# Reshaping a nanobody against a Streptomyces VOC family protein

Our target was a VOC family protein from Streptomyces.

Target sequence: MPHDITRLRHVGHVVSDMSQAIALYRRLGFHVPPPGVPALAPREGAAPEPFGAANTHADLSRSFVELVTPLKPGNAEGLSPDALIVPLQASPEKLPLLMSRIGETSAQLGEWRDRFEGLHILMFSSPDVDGTANRLTAAGVGHGGVNTVGRPVETPNGVRTEPVRPGAGHPPDQGRPPGPAAR

Starting nanobody, numbered sequentially rather than by an antibody scheme: QVKLEESGGGSVQTGGSLRLTCAASGRISENYAFGWFRQAPGKEREFVSGILWSLGVTGYADSVKGRFTISRDNAKNTVDLQMNSLKPEDTAIYYCAASESLLFFFFVSSYGYWGQGTQVTVSS

Here is the predicted structure of the unmutated complex.
Amino acid sequence: MPHDITRLRHVGHVVSDMSQAIALYRRLGFHVPPPGVPALAPREGAAPEPFGAANTHADLSRSFVELVTPLKPGNAEGLSPDALIVPLQASPEKLPLLMSRIGETSAQLGEWRDRFEGLHILMFSSPDVDGTANRLTAAGVGHGGVNTVGRPVETPNGVRTEPVRPGAGHPPDQGRPPGPAAR
Amino acid sequence: QVKLEESGGGSVQTGGSLRLTCAASGRISENYAFGWFRQAPGKEREFVSGILWSLGVTGYADSVKGRFTISRDNAKNTVDLQMNSLKPEDTAIYYCAASESLLFFFFVSSYGYWGQGTQVTVSS
């Protein structure tokens, strides 16, 4: 099917110095909120520690630039004092799986950053995500499959697909309420 | 594809309680995250609470921790937010949102599916 990828949703900028990157985007005229980072207890009873990666975004009218930096375990150096630290609560049996999933993402971001700082993530929309996934598989293009939001397929620029829904499926503009879900 | 409908909003006095329900219909997979966000007039939309569907992992904004509880019902495909000890500063439109991403479920930008919102008003 020709032209089944219909929109650029957002791009992801992997950076080494989150505070410097935020300052640059603000000087360019973007609204960039403070970064956020998940926090996990390394063991039962321990205090949560920042883990995985920190993220924020520079907003556009219909898309955004994601700013993301991998973190070493327990290390939030380079984040501003106003960073949003969100402790995650998980049962002891689920915690290792959660840590593994976050750790894999952090490792991938680290590998990308170590090659160069820049745009590693491209997020696109398709009206038929299953059809797009099948076409990519048939063409030998690696991808994470349907439902792998946040796991971009690596290319020189990183590629990812998501479904397109009329009147819905976009993050709301910061100054407007979300529109009604189109169905 | 997921459709979200919020209910349970309304007016209460300081110290009161409300329970918000987000009914999800359509395809839900183990990788979905659900979040509640709120927006007061003249302010940016802010994270309130989130839950990872399959793992049951939760997170709360500091301002609501200990007062609000997020939960899910797999049989009904609902995500609830129990709001206790309500304060006037909790007054806002509350939005339910869903994402196919497990990481950073506490950011607006992570969410691709949104409900229409429900008003919560807490009077002195």
């Amino acid at each position: 099917m020709p032209h089944d990828i219909t929109r650029l949703r957002h791009v992801g900028h992997v950076v080494s110095d989150m505070s410097q990157a935020i300052a640059l985007y603000r000087r360019l005229g973007f609204h960039v909120p403070p970064p956020g980072v998940p926090a996990l207890a390394p063991r039962e009873g321990a205090a949560p520690e920042p883990f995985g990666a920190a993220n924020t975004h520079a907003d556009l009218s219909r898309s955004f630039v994601e700013l993301v930096t991998p973190l070493k375990p327990g290390n939030a150096e380079g984040l501003s004092p106003d960073a949003l630290i969100v402790p995650l609560q998980a049962s002891p049996e689920k915690l290792p799986l959660l840590m593994s999933r976050i750790g894999e993402t952090s490792a991938q971001l680290g590998e990308w950053r170590d090659r160069f700082e820049g745009l590693h993530i491209l997020m696109f929309s398709s009206p038929d995500v299953d059809g797009t996934a099948n076409r990519l598989t048939a063409a030998g293009v690696g991808h994470g499959g349907v439902n792998t939001v946040g796991r971009p397929v690596e290319t020189p620029n990183g590629v990812r697909t998501e479904p397109v829904r009329p009147g819905a499926g976009h993050p709301p503009d910061q100054g407007r309420p979300p529109g009604p879900a189109a169905r | 594809q997921v459709k979200l409908e919020e209910s349970g909003g309304g007016s209460v006095q300081t110290g009161g309680s409300l329970r918000l329900t987000c009914a999800a219909s359509g395809r839900i997979s183990e990788n979905y995250a659900f979040g509640w966000f709120r927006q007061a007039p003249g302010k940016e939309r802010e994270f309130v609470s989130g839950i990872l569907w399959s793992l049951g992992v939760t997170g709360y904004a500091d301002s609501v921790k200990g007062r609000f509880t997020i939960s899910r019902d797999n049989a009904k495909n609902t995500v609830d937010l129990q709001m206790n000890s309500l304060k006037p500063e909790d007054t806002a439109i509350y939005y339910c949102a869903a994402s196919e991403s497990l990481l950073f479920f506490f950011f607006v930008s992570s969410y691709g599916y949104w409900g229409q919102g429900t008003q919560v008003t807490v009077s002195s």

Every structure and outcome here came from computed predictions, with no affinity ever measured.

## 1. L55P

We begin with L55P, which was expected to hurt. In the binder's CDR2, Leu55 made a backbone hydrogen bond to Lys94 on a target helix. Proline kept such a bond and even packed against that lysine, so the contacts did not explain the setback. Perhaps its rigid ring constrained the loop. The starting design remained the current lead.

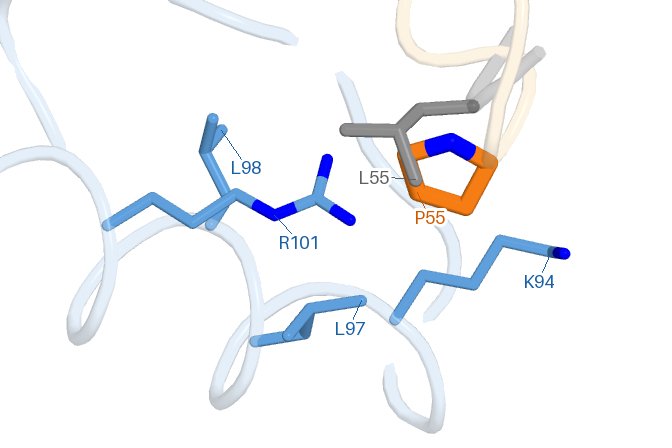
L55P is shown with the old side chain in gray, the new one in orange, and target Lys94, Leu97, Leu98 and Arg101 in blue. These views use one predicted model apiece and draw its polar contacts as dashes; some don't hold up in repeat predictions, and the text doesn't count them.

## 2. Y32W+L103F+F107Y+S109D

Together, Y32W+L103F+F107Y+S109D were expected to hurt, and none was kept. In CDR1, Trp32 found no lasting partner. In CDR3, Phe103 extended its packing to target Gly52 and Ala53, while Tyr107 hydrogen-bonded to the target backbone at Gly36 and Asn55.

But notice binder Asp109, which put a negative charge beside target Asp59. That repulsion may have outweighed the new contacts, although this variant could not isolate it.

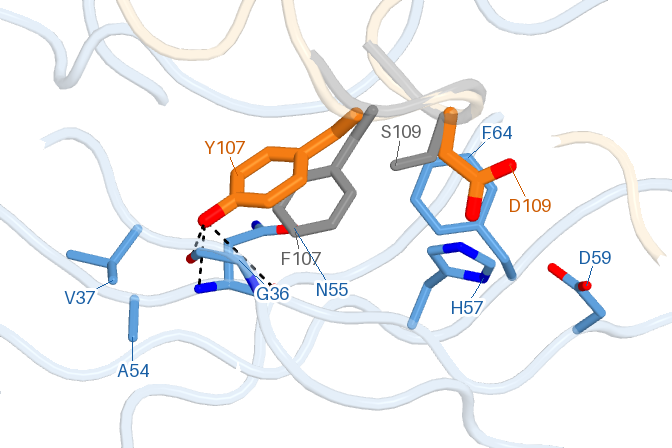
F107Y+S109D appear with target Gly36, Asn55, His57, Asp59 and Phe64.

## 3. N31A+V57K+S101L+L103S

The variant N31A+V57K+S101L+L103S was expected to hurt badly and was dropped. It could not be placed reliably on the target, so we have only the old contacts to go on. Binder Val57 had rested against target Leu88, Ala90 and Leu98, and binder Leu103 against Ile102 and Thr105. A charged lysine and a small polar serine plausibly suited those largely nonpolar surfaces poorly.

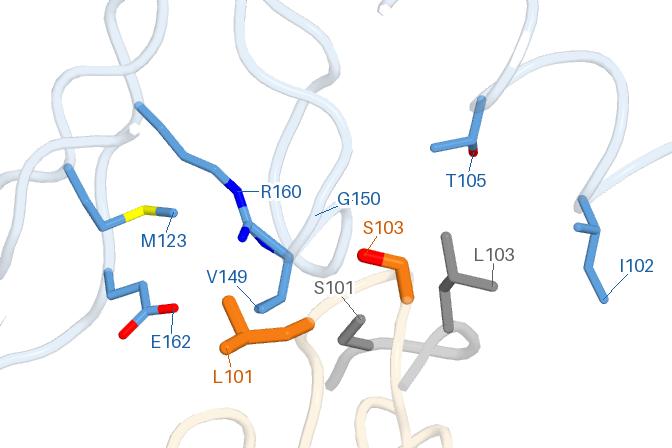
L103S+S101L are laid onto the earlier design's pose, near target Ile102, Thr105, Met123 and Val149.

## 4. Y113H

Y113H was expected to make little difference. Tyr113 in CDR3 had leaned on target Arg165, and histidine gave that contact up. As the binder shifted, its Leu55 reached target Leu98 and its Phe104 reached target Val68. Either the gains balanced the loss or none mattered much. The current lead stood.

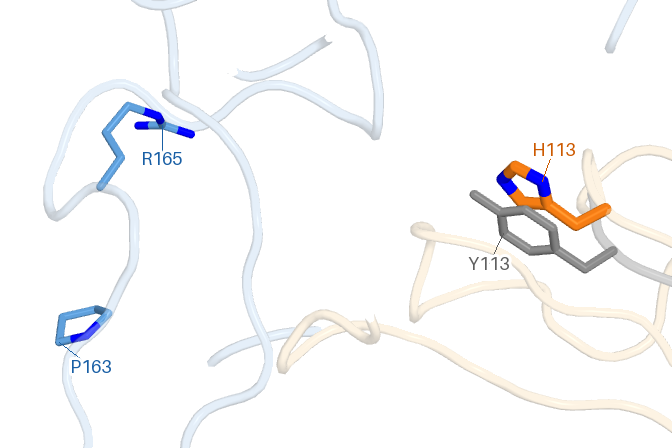
Y113H is shown beside target Pro163 and Arg165.

## 5. V57A

V57A was expected to help, and it gave us a new current lead. Valine in CDR2 had packed against target Leu88, Ala90 and Leu98, whereas alanine only grazed Gln89, Ala90 and Leu98.

Why would less contact be better? A smaller side chain may have let the binder settle more comfortably. Its Leu55 gained target Leu98, and its Phe104 gained Val68. Yet those same gains had accompanied Y113H without benefit, so they were at most part of the answer.

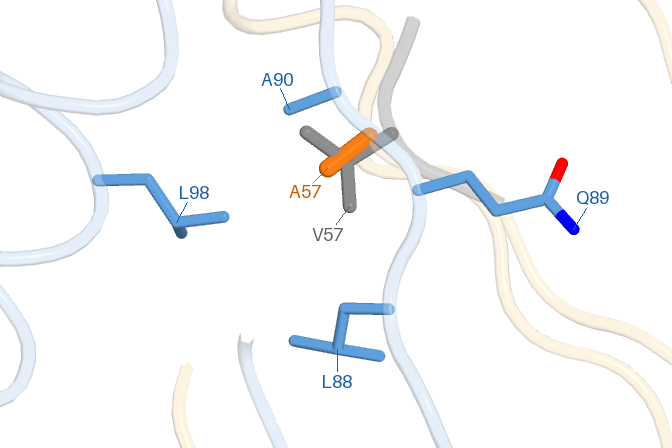
V57A appears among target Leu88, Gln89, Ala90 and Leu98.

## 6. E100R

The charge reversal E100R was expected neither to help nor to hurt, and it was set aside. Glu100 in CDR3 had packed against target Val149, with a hydrogen bond between their backbones. Arginine instead formed a salt bridge with target Asp130 and lay against Val146. It looked like an even trade.

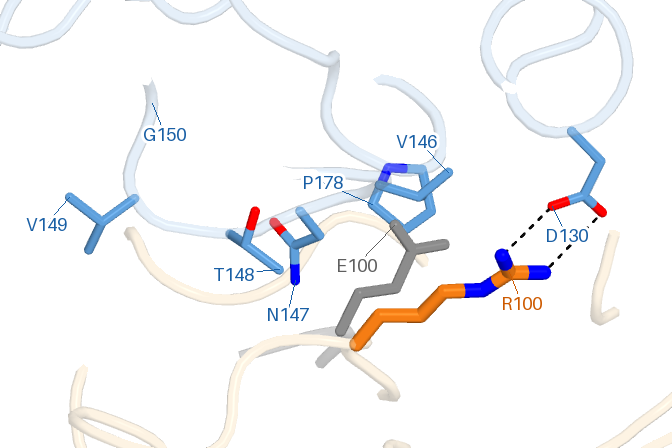
E100R is shown with target Asp130, Val146, Asn147 and Val149.

## 7. A57G+L102Y+F105Y+F106P

A57G+L102Y+F105Y+F106P was expected to hurt substantially, leaving the current lead in place. Binder Gly57 stayed marginal, and Tyr102 picked up target Ile102 and Thr105. The larger upheaval came in the aromatic stretch of CDR3. Position 105 moved from target Leu88 to Asn55, and Pro106 lost the strand residues Gly36, Val37 and Pro38 that phenylalanine had covered. Binder Phe104 also slipped off target Ala53 and Ala54.

Proline offers less surface than phenylalanine and restricts the backbone, making it a reasonable suspect, though it was never tried alone here.

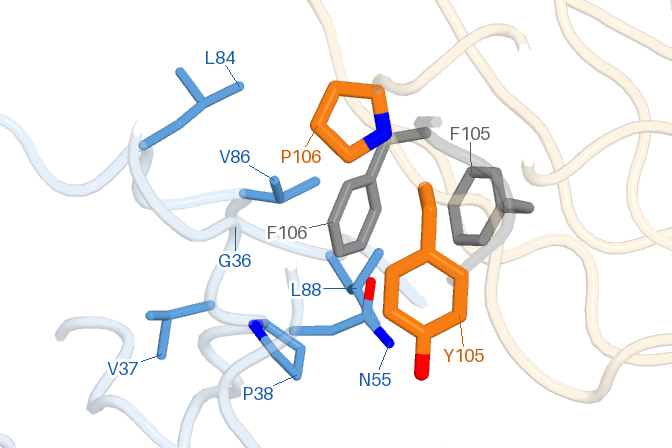
F106P+F105Y appear with target Gly36, Val37, Pro38, Asn55, Val86 and Leu88.

## 8. L103V

With L103V, the expectation was essentially unchanged. The shorter CDR3 side chain still met Thr105 on the target helix but no longer reached Ile102. Apparently a smaller hydrophobic residue sufficed, but it offered no advantage, and leucine stayed.

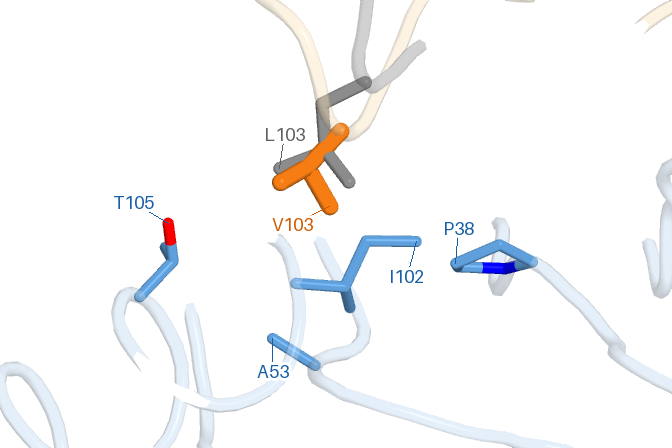
L103V is shown among target Pro38, Ala53, Ile102 and Thr105.

## 9. S99Y

S99Y was expected to be neutral and was not retained. Neither side chain at this CDR3 position engaged the target consistently. Elsewhere, binder Ser54 gained a hydrogen bond to target Arg101, while binder Ser109 lost Phe64. These and other indirect changes seemed to cancel out.

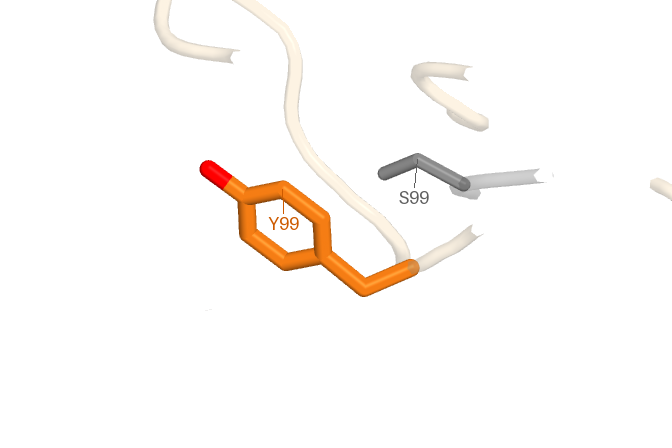
S99Y is shown with no target residue near enough to draw.

## 10. S29Q

No real change was expected from S29Q. Ser29 in CDR1 had packed against and hydrogen-bonded to Thr148 in a target loop, while the longer glutamine merely brushed Asn147 and Thr148. That suggested the bond contributed little. The current lead kept its serine.

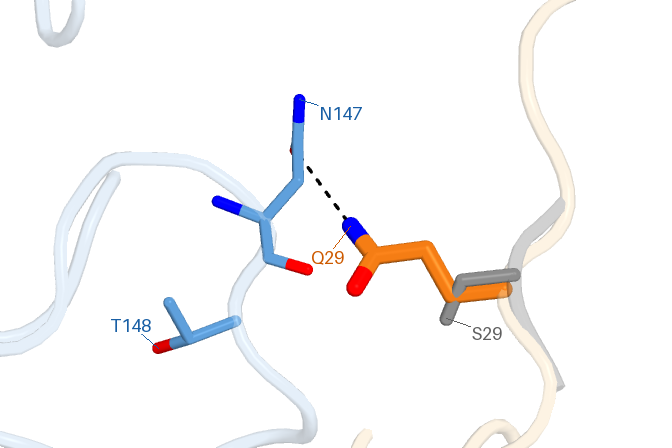
S29Q appears beside target Asn147 and Thr148.

## 11. S29R+G59L+F104V+F107Y

The combination S29R+G59L+F104V+F107Y was expected to hurt a great deal and was discarded. There were new contacts: binder Arg29 met target Val129 and Asn147, binder Leu59 met Val86, and Tyr107 hydrogen-bonded to the target backbone.

However, shrinking binder Phe104 to valine gave up target Ala53, Ala54 and Val68, and nearby Phe106 lost target Val37 and Pro38. As in variant 7, a large setback coincided with disturbance at both positions, suggesting that their rings anchored the interface.

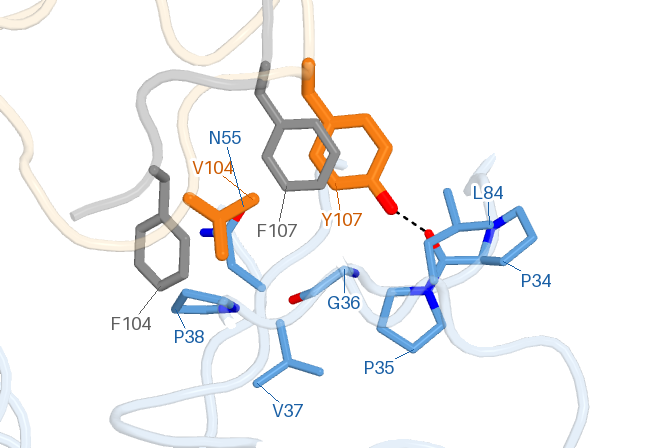
F107Y+F104V are shown with target Pro34, Pro35, Gly36, Val37, Pro38 and Asn55.

## 12. S109R

On its own, S109R was expected to help, and it joined V57A in the current lead. Arginine preserved this CDR3 position's packing against target His57 and Phe64 and added a salt bridge to Asp59. Other contacts appeared too, including binder Leu103 with target Ala53 and binder Phe105 with Val86.

Recall that variant 2 had placed a negative charge here. A long, positive side chain probably suited the site because it could pair with the acid while still lying against the neighboring rings.

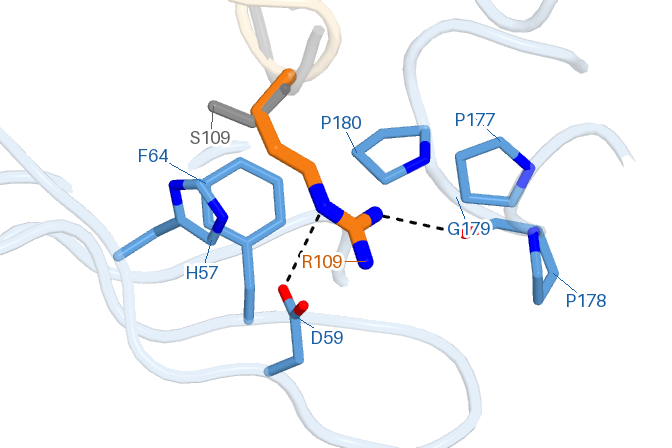
S109R appears with target His57, Asp59 and Phe64.

## 13. L55F+G56D+E100R+S110R

L55F+G56D+E100R+S110R was expected to help, and the whole set entered the current lead. In CDR2, Phe55 kept target Leu97 and Leu98 and extended along the helix to Arg101, while Asp56 made only glancing contact. In CDR3, Arg100 hydrogen-bonded to the backbone of target Val146. Arg110 formed a salt bridge with target Glu66, where serine had lacked a regular partner.

The binder also shifted. Its Phe47 gained target Val86 and its Leu52 gained Leu88 and Leu98, although its Arg27 lost the salt bridge to Asp130 and its Phe107 left Gly36 and Asn55. The added charge pair and broader hydrophobic packing were plausible reasons for the gain, but no single replacement could take the credit.

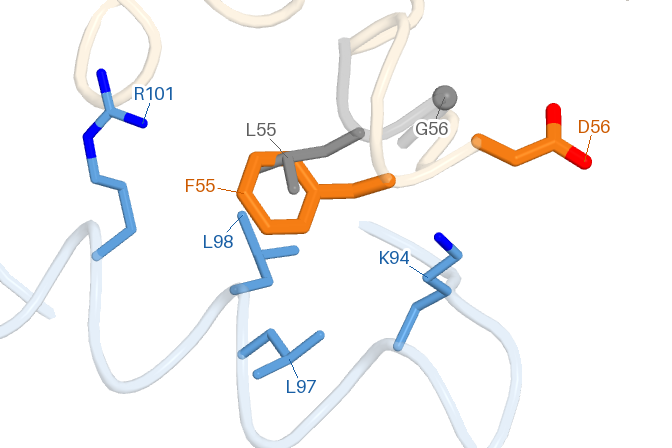
L55F+G56D are shown with target Lys94, Leu97, Leu98 and Arg101.

## 14. Y111N

The replacement Y111N was expected to hurt, so tyrosine stayed. Tyr111 in CDR3 had no persistent target contact, whereas asparagine touched target Asp59 and hydrogen-bonded to the backbone of Leu60. Meanwhile, binder Leu52, Leu103 and Phe104 lost their packing with target Leu88, Ala53 and Ala54, respectively. The tyrosine may have supported the loop's shape, letting other residues fit.

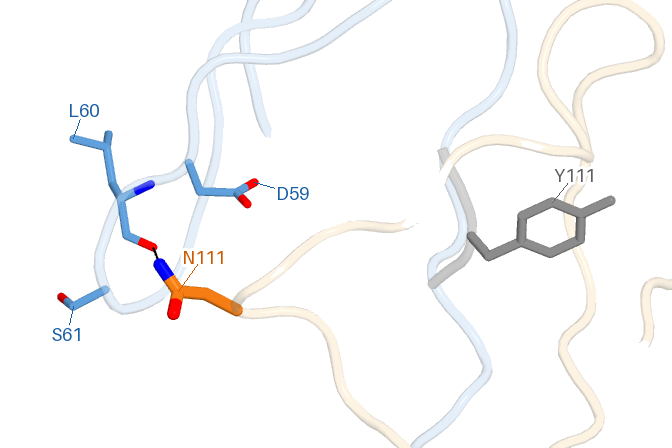
Y111N is shown near target Asp59, Leu60 and Ser61, with the old binder laid onto the new pose.

## 15. F55L+G59H+R109K+Y111L

F55L+G59H+R109K+Y111L was expected to hurt severely and was rejected. The binder adopted a different pose. Its Leu55 retained only target Leu98, its His59 engaged Val86 and Pro87, and its Leu111 skimmed Arg183. Binder Lys109, despite being positive, held neither the salt bridge to target Asp59 nor the packing against Phe64. Keeping the charge therefore did not guarantee keeping the contact, though with so much moving we could not blame lysine alone.

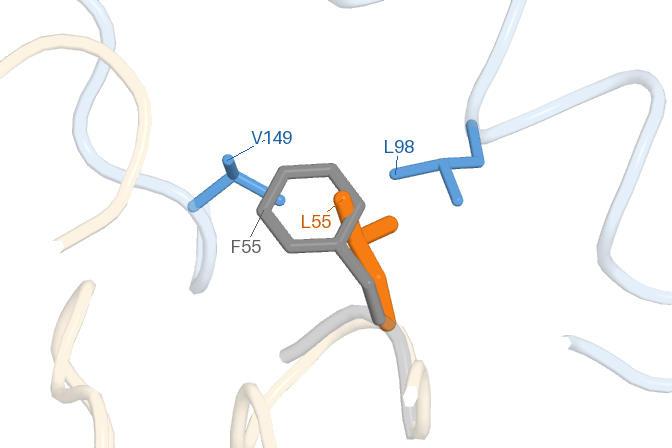
F55L is shown near target Leu98 and Val149, with the old binder laid onto the new pose.

## What this target wanted

The best design was variant 13, carrying L55F+G56D+V57A+E100R+S109R+S110R. Relative to the start, these replacements were expected to help greatly, and the interface was predicted with confidence.

Final sequence: QVKLEESGGGSVQTGGSLRLTCAASGRISENYAFGWFRQAPGKEREFVSGILWSFDATGYADSVKGRFTISRDNAKNTVDLQMNSLKPEDTAIYYCAASRSLLFFFFVRRYGYWGQGTQVTVSS

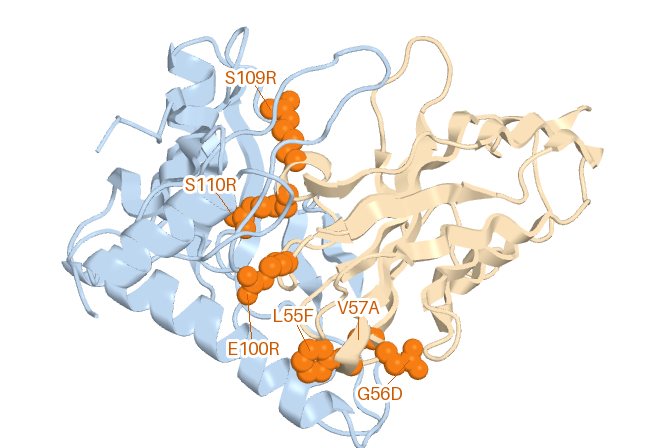
The whole final complex is shown with the target in pale blue, the binder in pale orange, and side chains that differ from the start as orange spheres.

So what should we take away? The predictions favored a hydrophobic center in CDR3. Binder Phe104 covered target Ala53, Ala54, Asn55 and Val68, Phe105 met Val86 and Leu88, and Phe106 lay along Gly36 through Pro38. Beside them, binder position 103 accepted leucine or valine, and Phe107 rested against target His57, Phe64 and Glu66.

Next to that center, they favored arginines at binder positions 109 and 110, facing target Asp59 and Glu66, with the cleaner evidence at 109. In CDR2, they favored a small alanine at 57 and hydrophobic side chains at 52 and 55 against the target helix, while binder Thr58 paired its backbone with that of target Gln89.

They argued against proline at binder position 55 and against exchanging Tyr111 for asparagine. Less directly, the combined variants warned against an acid at 109, charged or polar replacements at 57 and 103, and removing the rings at 104 or 106. In these models, new hydrogen bonds did not rescue variants that lost that central packing.